# Reading a minibinder's interface with a DUF1579 protein

The binder covers a face built mostly of β-strands, where aromatic and aliphatic side chains lie among polar ones, with loops at the edges. This surface belongs to the target, a DUF1579 domain-containing protein from Mesonia sp. K7. The binder is a helical, 68-residue miniprotein.

Target sequence: MFSQSPCDTIEDYRRFDFWLGEWEVFSDGNKIAESSITLTKGNCGIIENYNPFNNAGGSSISYFDAADKKWKQEWVANGHVSHYVEPNHYTEGEMQLVAKHIDQKGNEFWLRMIYYYDKKQDSVRQLMERSTDNGVTWQKVFDGLYKRKTAN

Starting binder: DEREKLRRKNLEELLDAVRAAKASGSLSRAERERIFESAQRTGGRPEDFAVFLGDLDDLEKFVEKLLR

The two are predicted to dock like this:
Amino acid sequence: MFSQSPCDTIEDYRRFDFWLGEWEVFSDGNKIAESSITLTKGNCGIIENYNPFNNAGGSSISYFDAADKKWKQEWVANGHVSHYVEPNHYTEGEMQLVAKHIDQKGNEFWLRMIYYYDKKQDSVRQLMERSTDNGVTWQKVFDGLYKRKTAN
Amino acid sequence: DEREKLRRKNLEELLDAVRAAKASGSLSRAERERIFESAQRTGGRPEDFAVFLGDLDDLEKFVEKLLR
Repeated sequence: MFSQSPCDTIEDYRRFDFWLGEWEVFSDGNKIAESSITLTKGNCGIIENYNPFNNAGGSSISYFDAADKKWKQEWVANGHVSHYVEPNHYTEGEMQLVAKHIDQKGNEFWLRMIYYYDKKQDSVRQLMERSTDNGVTWQKVFDGLYKRKTAN
Repeated sequence: DEREKLRRKNLEELLDAVRAAKASGSLSRAERERIFESAQRTGGRPEDFAVFLGDLDDLEKFVEKLLR
């Protein structure tokens, strides 16, 4: 009777569960997308299917990597892959992920995502920022508010 | 109808921002902000648009496909 995986019982694997669900996504009060976020088979990861109304969208898998004790996300869209990794600090109720990118001309830039869970509203803010100076300064490039779909 | 009109307006504003940046020959902070703000209104993700800032011709083609 020991078929339960560590993904079901170890708290590190459940740190991003606040993002699970069916969401409407807003920017500046305007609905821009819907998003479906579900567990992988075996509950070791989280899949987002992001469906914007006016753009192509994309998908991701997020997971806790026990080898280095960090959350990671692979965002896959439009012929591009972003490899996000949790930095060294942790704040309860937040998930922070950072990815280094190389553009078509070989220029380096960073994207970071910070997911803030608002327990009172049961909502998630996804703030994304870009740096071209190796993380010294950051420019906001996305600020989405996930609100639960009212289905039942 | 109204949703499609808004879709086209938002995508045309994004395309205008990209074309203006192409015409200037350099990509200033203000031009980047206009592109990201316009893309966000379409639901666009920074991963798409930030990578394409390395080649604005490719970005223009990407947005043109969305309008078709």

All structures and binding effects here are computational predictions, with no experimental measurements behind them. Each candidate makes one edit to the parent, meaning the best design so far.

## 1. Arg41Lys

Q: Is the binder predicted to attach better after Arg41Lys?

A: No, about as before, so the parent stays. In helix 2, arginine and lysine both only graze the target's Ile32 and Asn54. Binder Asp48 gains a hydrogen bond to target His80, but exchanging positive side chains at this peripheral spot seems to matter little.

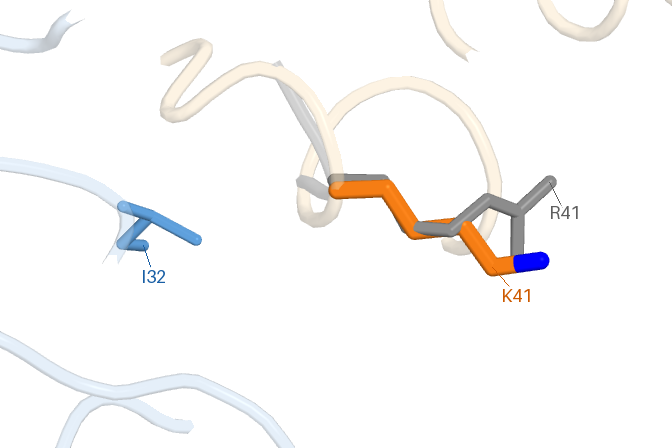
Arg41Lys beside target Ile32, with the old side chain gray, the new one orange and target residues blue. The close-ups each come from a single predicted structure, whose polar contacts are dashed; some don't hold up in repeat predictions, and the text doesn't count them.

## 2. Arg45Trp

Q: Would you expect Arg45Trp to destabilise the complex?

A: Yes, it is likely to be greatly destabilised, and the edit is dropped. The loop arginine forms a salt bridge with target Glu48 and lies against Tyr50, Trp75 and Phe142. Tryptophan yields no reliable binding pose. This aromatic site probably suits a long, flexible chain with a positive tip.

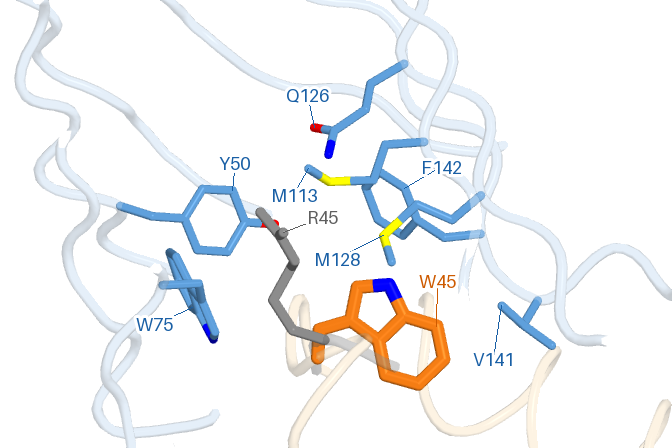
Arg45Trp with target Tyr50, Trp75 and Phe142.

## 3. Gly54Ser

Q: Should I worry about what Gly54Ser does to binding?

A: No, it is predicted to enhance binding, and this candidate becomes the parent. The loop glycine hardly reaches the target, whereas serine rests against its Asp103 and Lys105. A small polar group plausibly suits that charged edge. Elsewhere, binder Arg3 and Arg7 settle against target Phe53, and binder Thr42 trades its hydrogen bonds to target Asn55 for another to Asn54.

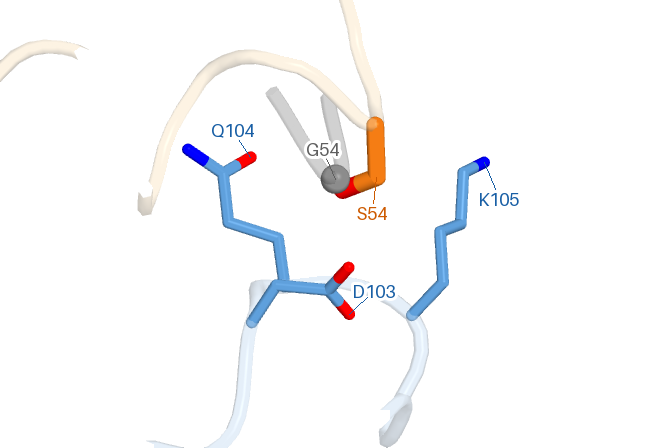
Gly54Ser with target Asp103, Gln104 and Lys105.

## 4. Arg7Met

Q: Does Arg7Met improve the predicted attachment?

A: No, the modelled binder attaches less well, so arginine stays in helix 1. Methionine keeps the contact with target Phe53 and adds Asn54, but binder Thr42 loses its hydrogen bonds to that asparagine, and binder Ser54 leaves target Asp103. Those indirect losses may outweigh the added packing.

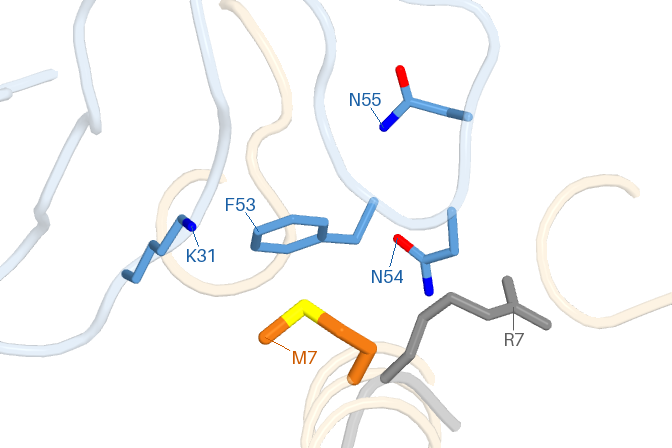
Arg7Met with target Phe53, Asn54 and Asn55.

## 5. Leu66Trp

Q: Is Leu66Trp expected to make the complex less stable?

A: Yes, the complex is likely destabilised, and the parent stands. Leucine in helix 4 sits against target Asn54 and Ala56, while tryptophan shifts to Asn55 and Ala56. Binder Asp58 even gains a hydrogen bond to target Gln104. The contacts leave the decline unexplained, though the large ring may fit this loop poorly.

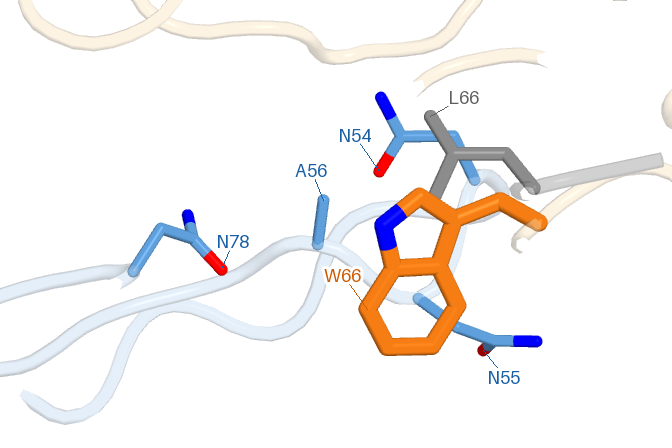
Leu66Trp with target Asn54, Asn55 and Ala56.

## 6. Leu66Gln

Q: Is Leu66Gln a concern for binding?

A: Yes, binding is predicted to worsen, so leucine is retained. Glutamine gives up leucine's packing and only brushes target Asn54 and Asn55. Hydrogen bonds form elsewhere, but binder Arg3 and Arg7 leave target Phe53. Together with the tryptophan result, this suggests a preference for a medium-sized hydrophobic side chain.

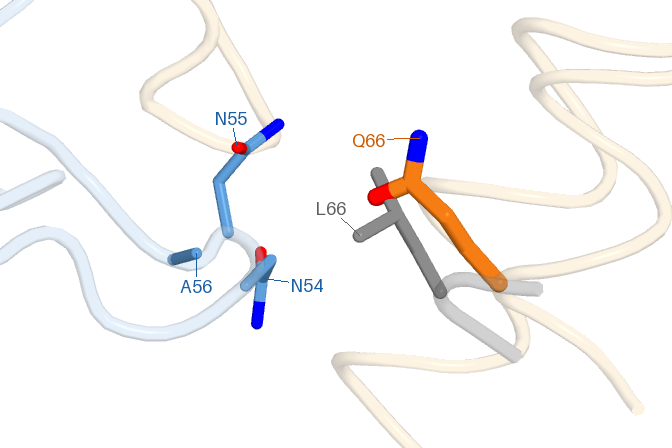
Leu66Gln with target Asn54, Asn55 and Ala56.

## 7. Val51Tyr

Q: With Val51Tyr, is the binder predicted to hold the target better?

A: Yes, it attaches better in the model, and this becomes the parent, with Ser54 carried along. Valine in helix 3 contacts only target His80, while tyrosine also reaches Asp103 and Gln104. Its ring and hydroxyl probably suit this broad, partly polar patch. Binder Phe52 also meets target His80, and binder Ser54 now hydrogen-bonds to target Asp103.

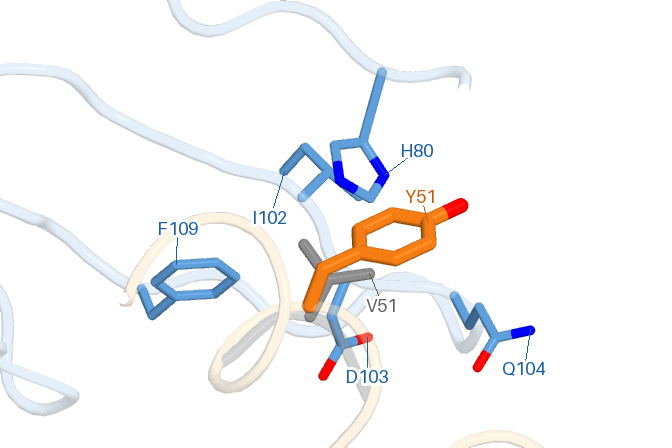
Val51Tyr with target His80, Asp103 and Gln104.

## 8. Asp48Tyr

Q: Would you expect Asp48Tyr to unsettle the complex?

A: Yes, it is likely destabilised, and the edit is discarded. Aspartate in helix 3 hydrogen-bonds to target Asn78. Tyrosine lies against Asn78 and His80 without that bond, and binder Arg45 loses its salt bridge to target Glu48. The added bulk apparently cannot replace these polar links.

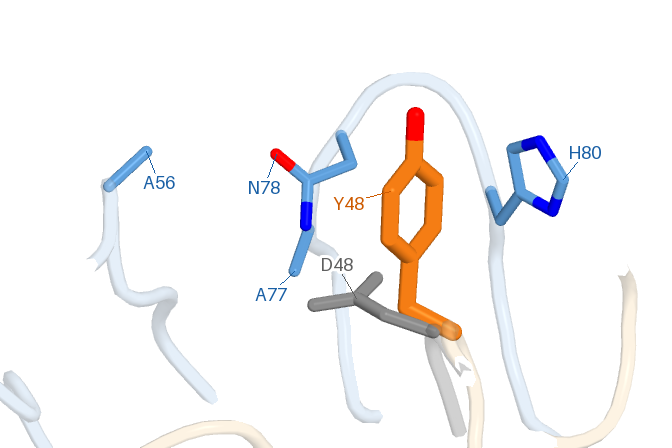
Asp48Tyr with target Asn78 and His80.

## 9. Arg45Pro

Q: Should Arg45Pro make me uneasy about binding?

A: Yes, predicted binding worsens, so arginine remains. Proline touches the target's Gly57 and Trp75 but gives up the Glu48 salt bridge and the Tyr50 contact. A new salt bridge between binder Asp55 and target Lys105 evidently falls short of compensating. As with tryptophan, the missing charge and reach probably matter.

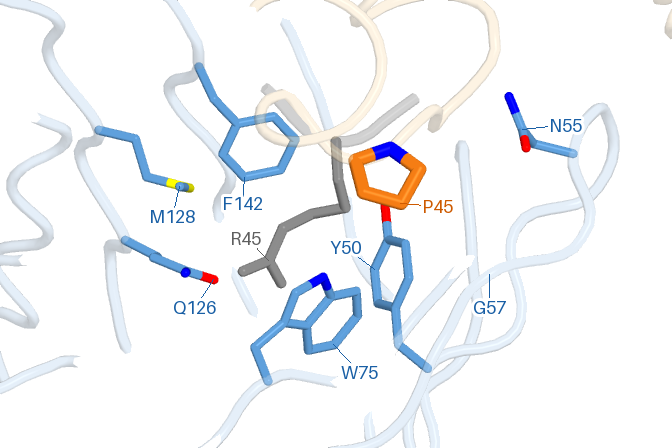
Arg45Pro with target Tyr50, Gly57 and Trp75.

## 10. Glu47Gln

Q: Is attachment predicted to be better after Glu47Gln?

A: No, it is predicted to be poorer, and glutamate stays. Both side chains, in helix 3, lie against target Trp75 and Leu111 and hydrogen-bond to Tyr84, so the direct contacts do not explain the difference. Charged glutamate may accept that bond more strongly. Binder Pro46 also loses touch with target Leu111.

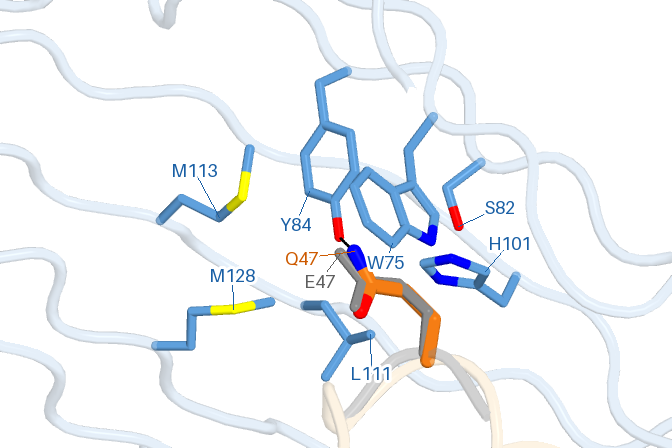
Glu47Gln with target Trp75, Tyr84 and Leu111.

## 11. Gln40His

Q: Would you expect a less stable complex with Gln40His?

A: Yes, it is likely less stable, so the parent is kept. Glutamine in helix 2 contacts target Ser27 and Phe142 and hydrogen-bonds to the Asp143 backbone. Histidine preserves all this and adds a bond to Ser27. However, binder Thr42 loses its bonds to target Asn54, and binder Arg45 loses its salt bridge. The local gain may cost more elsewhere.

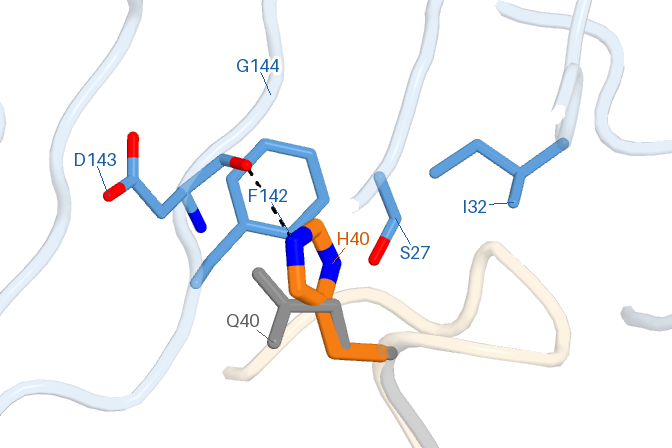
Gln40His with target Ser27, Phe142 and Asp143.

## 12. Arg45Ile

Q: Need I worry about binding with Arg45Ile?

A: Yes, binding is predicted to be far worse, and the edit is set aside. No dependable pose emerges. Short, branched isoleucine cannot reproduce arginine's salt bridge to target Glu48, and hydrophobicity alone seems insufficient beside Tyr50 and Trp75. Why proline is less damaging remains unclear.

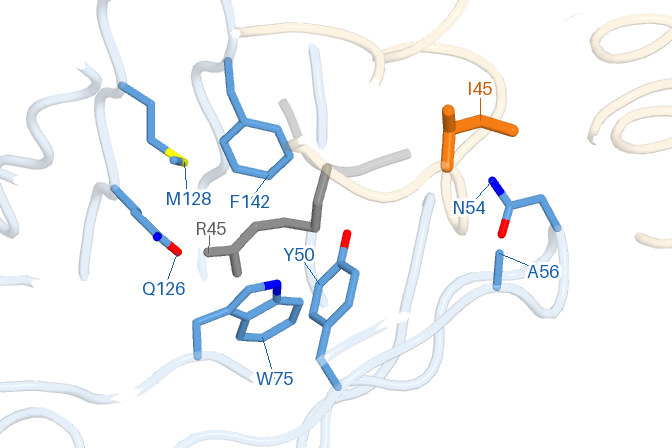
Arg45Ile overlaid on the parent's pose, with target Tyr50, Trp75 and Phe142.

## 13. Asp58Glu

Q: Does the modelled binder attach better after Asp58Glu?

A: No, predicted attachment is much the same, and the parent stays. Aspartate in helix 4 touches and hydrogen-bonds to target Gln104. The longer glutamate keeps the contact without the bond, which suggests that this bond contributes little.

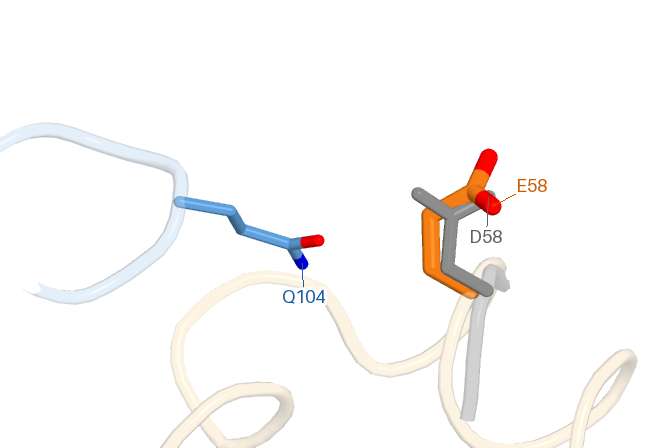
Asp58Glu beside target Gln104.

## 14. Glu47Lys

Q: Is Glu47Lys expected to destabilise the complex?

A: Yes, likely severely, so glutamate is kept. No trustworthy pose is found. Lysine reverses the charge and cannot accept a hydrogen bond from target Tyr84. A positive group is probably unwelcome where glutamate nestles against target Trp75 and Leu111.

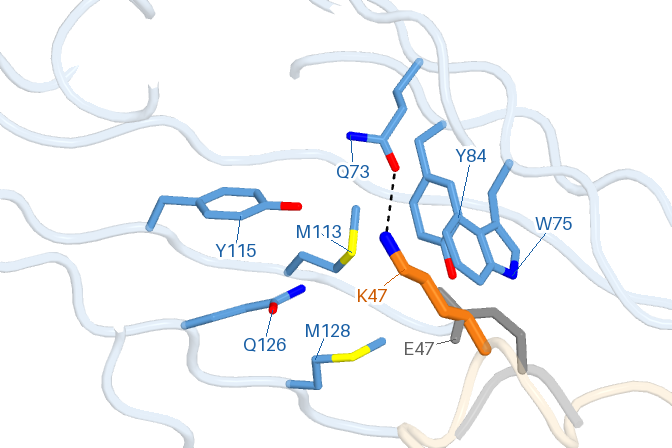
Glu47Lys with target Trp75, Tyr84 and Met128.

## 15. Pro46Ala

Q: Is there reason to worry about Pro46Ala?

A: Yes, predicted binding falls sharply, and proline stays. At the start of helix 3, its ring fits against the target's hydrophobic Leu111, Met128, Val141 and Phe142. Alanine reaches only Met128 and Val141. It probably underfills this patch and may also loosen the turn into the helix.

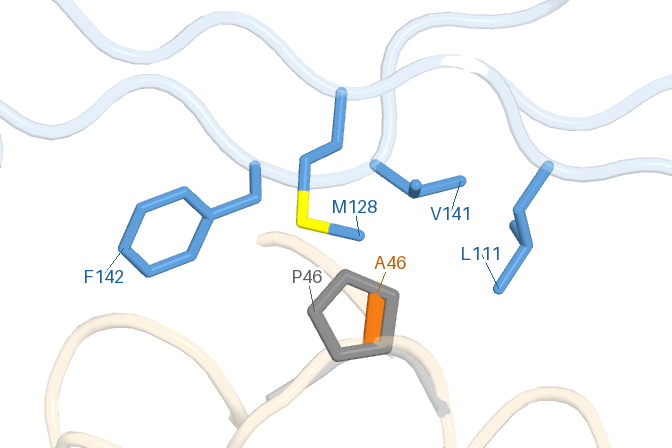
Pro46Ala with target Leu111, Met128, Val141 and Phe142.

## 16. Ala50Tyr

Q: Is Ala50Tyr predicted to improve attachment?

A: No, the modelled binder attaches far less well, so alanine remains. In helix 3, alanine touches target Phe109, and tyrosine extends to Arg130 and Val141. Meanwhile binder Phe36 loses target Arg130, and binder Gln40 loses target Phe142. The ring may crowd space that helix 2 already uses.

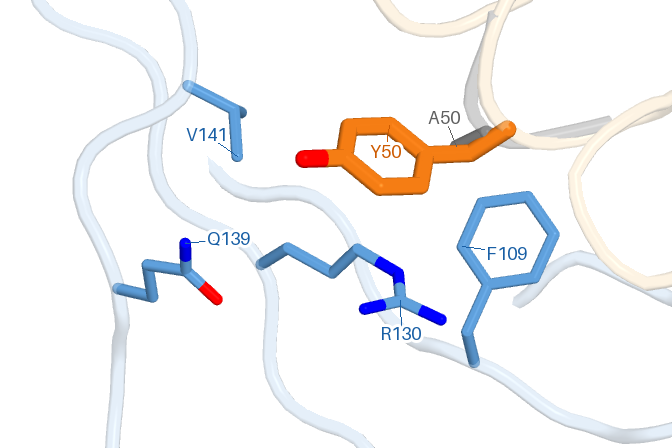
Ala50Tyr with target Phe109, Arg130 and Val141.

## 17. Glu47Ala

Q: Would you expect Glu47Ala to weaken the complex?

A: Yes, the complex is likely destabilised, and the parent is unchanged. Alanine loses the target's Tyr84 hydrogen bond and Trp75 packing, and scarcely reaches Ser82 and Leu111. Both neutral replacements fare worse than glutamate, and lysine far worse, which points to a preference for negative charge.

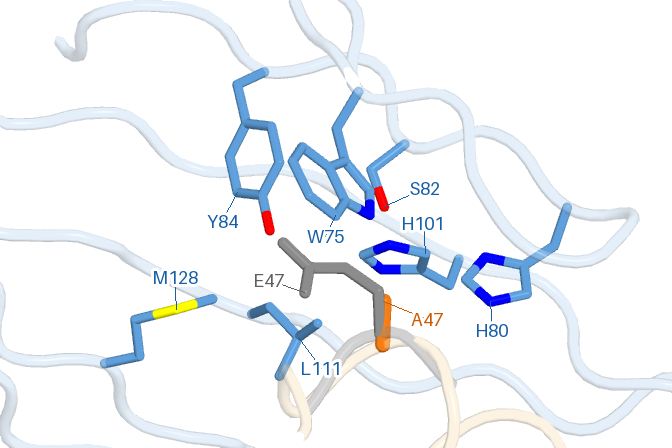
Glu47Ala with target Trp75, Ser82, Tyr84 and Leu111.

## What this target wants

The best design overall is candidate 7, carrying Val51Tyr/Gly54Ser. Its modelled interface is confident, and it is predicted to bind far better than the starting design.

Final binder: DEREKLRRKNLEELLDAVRAAKASGSLSRAERERIFESAQRTGGRPEDFAYFLSDLDDLEKFVEKLLR

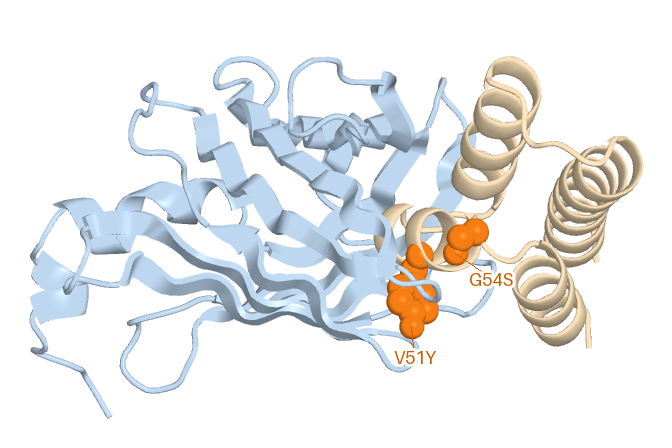
The whole final complex, with the target pale blue, the binder pale orange and the Val51Tyr/Gly54Ser side chains as orange spheres.

The predictions favor an interface centred on three consecutive binder residues. Arg45 supplies a long, positive side chain that lies against target Tyr50 and Trp75 and pairs with Glu48. Pro46 fills the target's hydrophobic patch of Leu111, Met128, Val141 and Phe142. Glu47 offers a negatively charged acceptor to target Tyr84.

Around this core, they favor a small residue at binder position 50, aspartate at 48 for target Asn78, glutamine at 40, arginine at 7 and medium-sized, hydrophobic leucine at 66. The predicted gains come beside the target's Asp103 to Lys105 stretch, from aromatic tyrosine at binder position 51 and small, polar serine at 54. Binder positions 41 and 58 tolerate the conservative swaps tried.

The models argue against removing the charge at binder position 45, neutralising or reversing it at 47, shrinking 46, or putting bulky rings at 48, 50 or 66. Extra local contacts offer no guarantee, especially when existing links elsewhere are lost.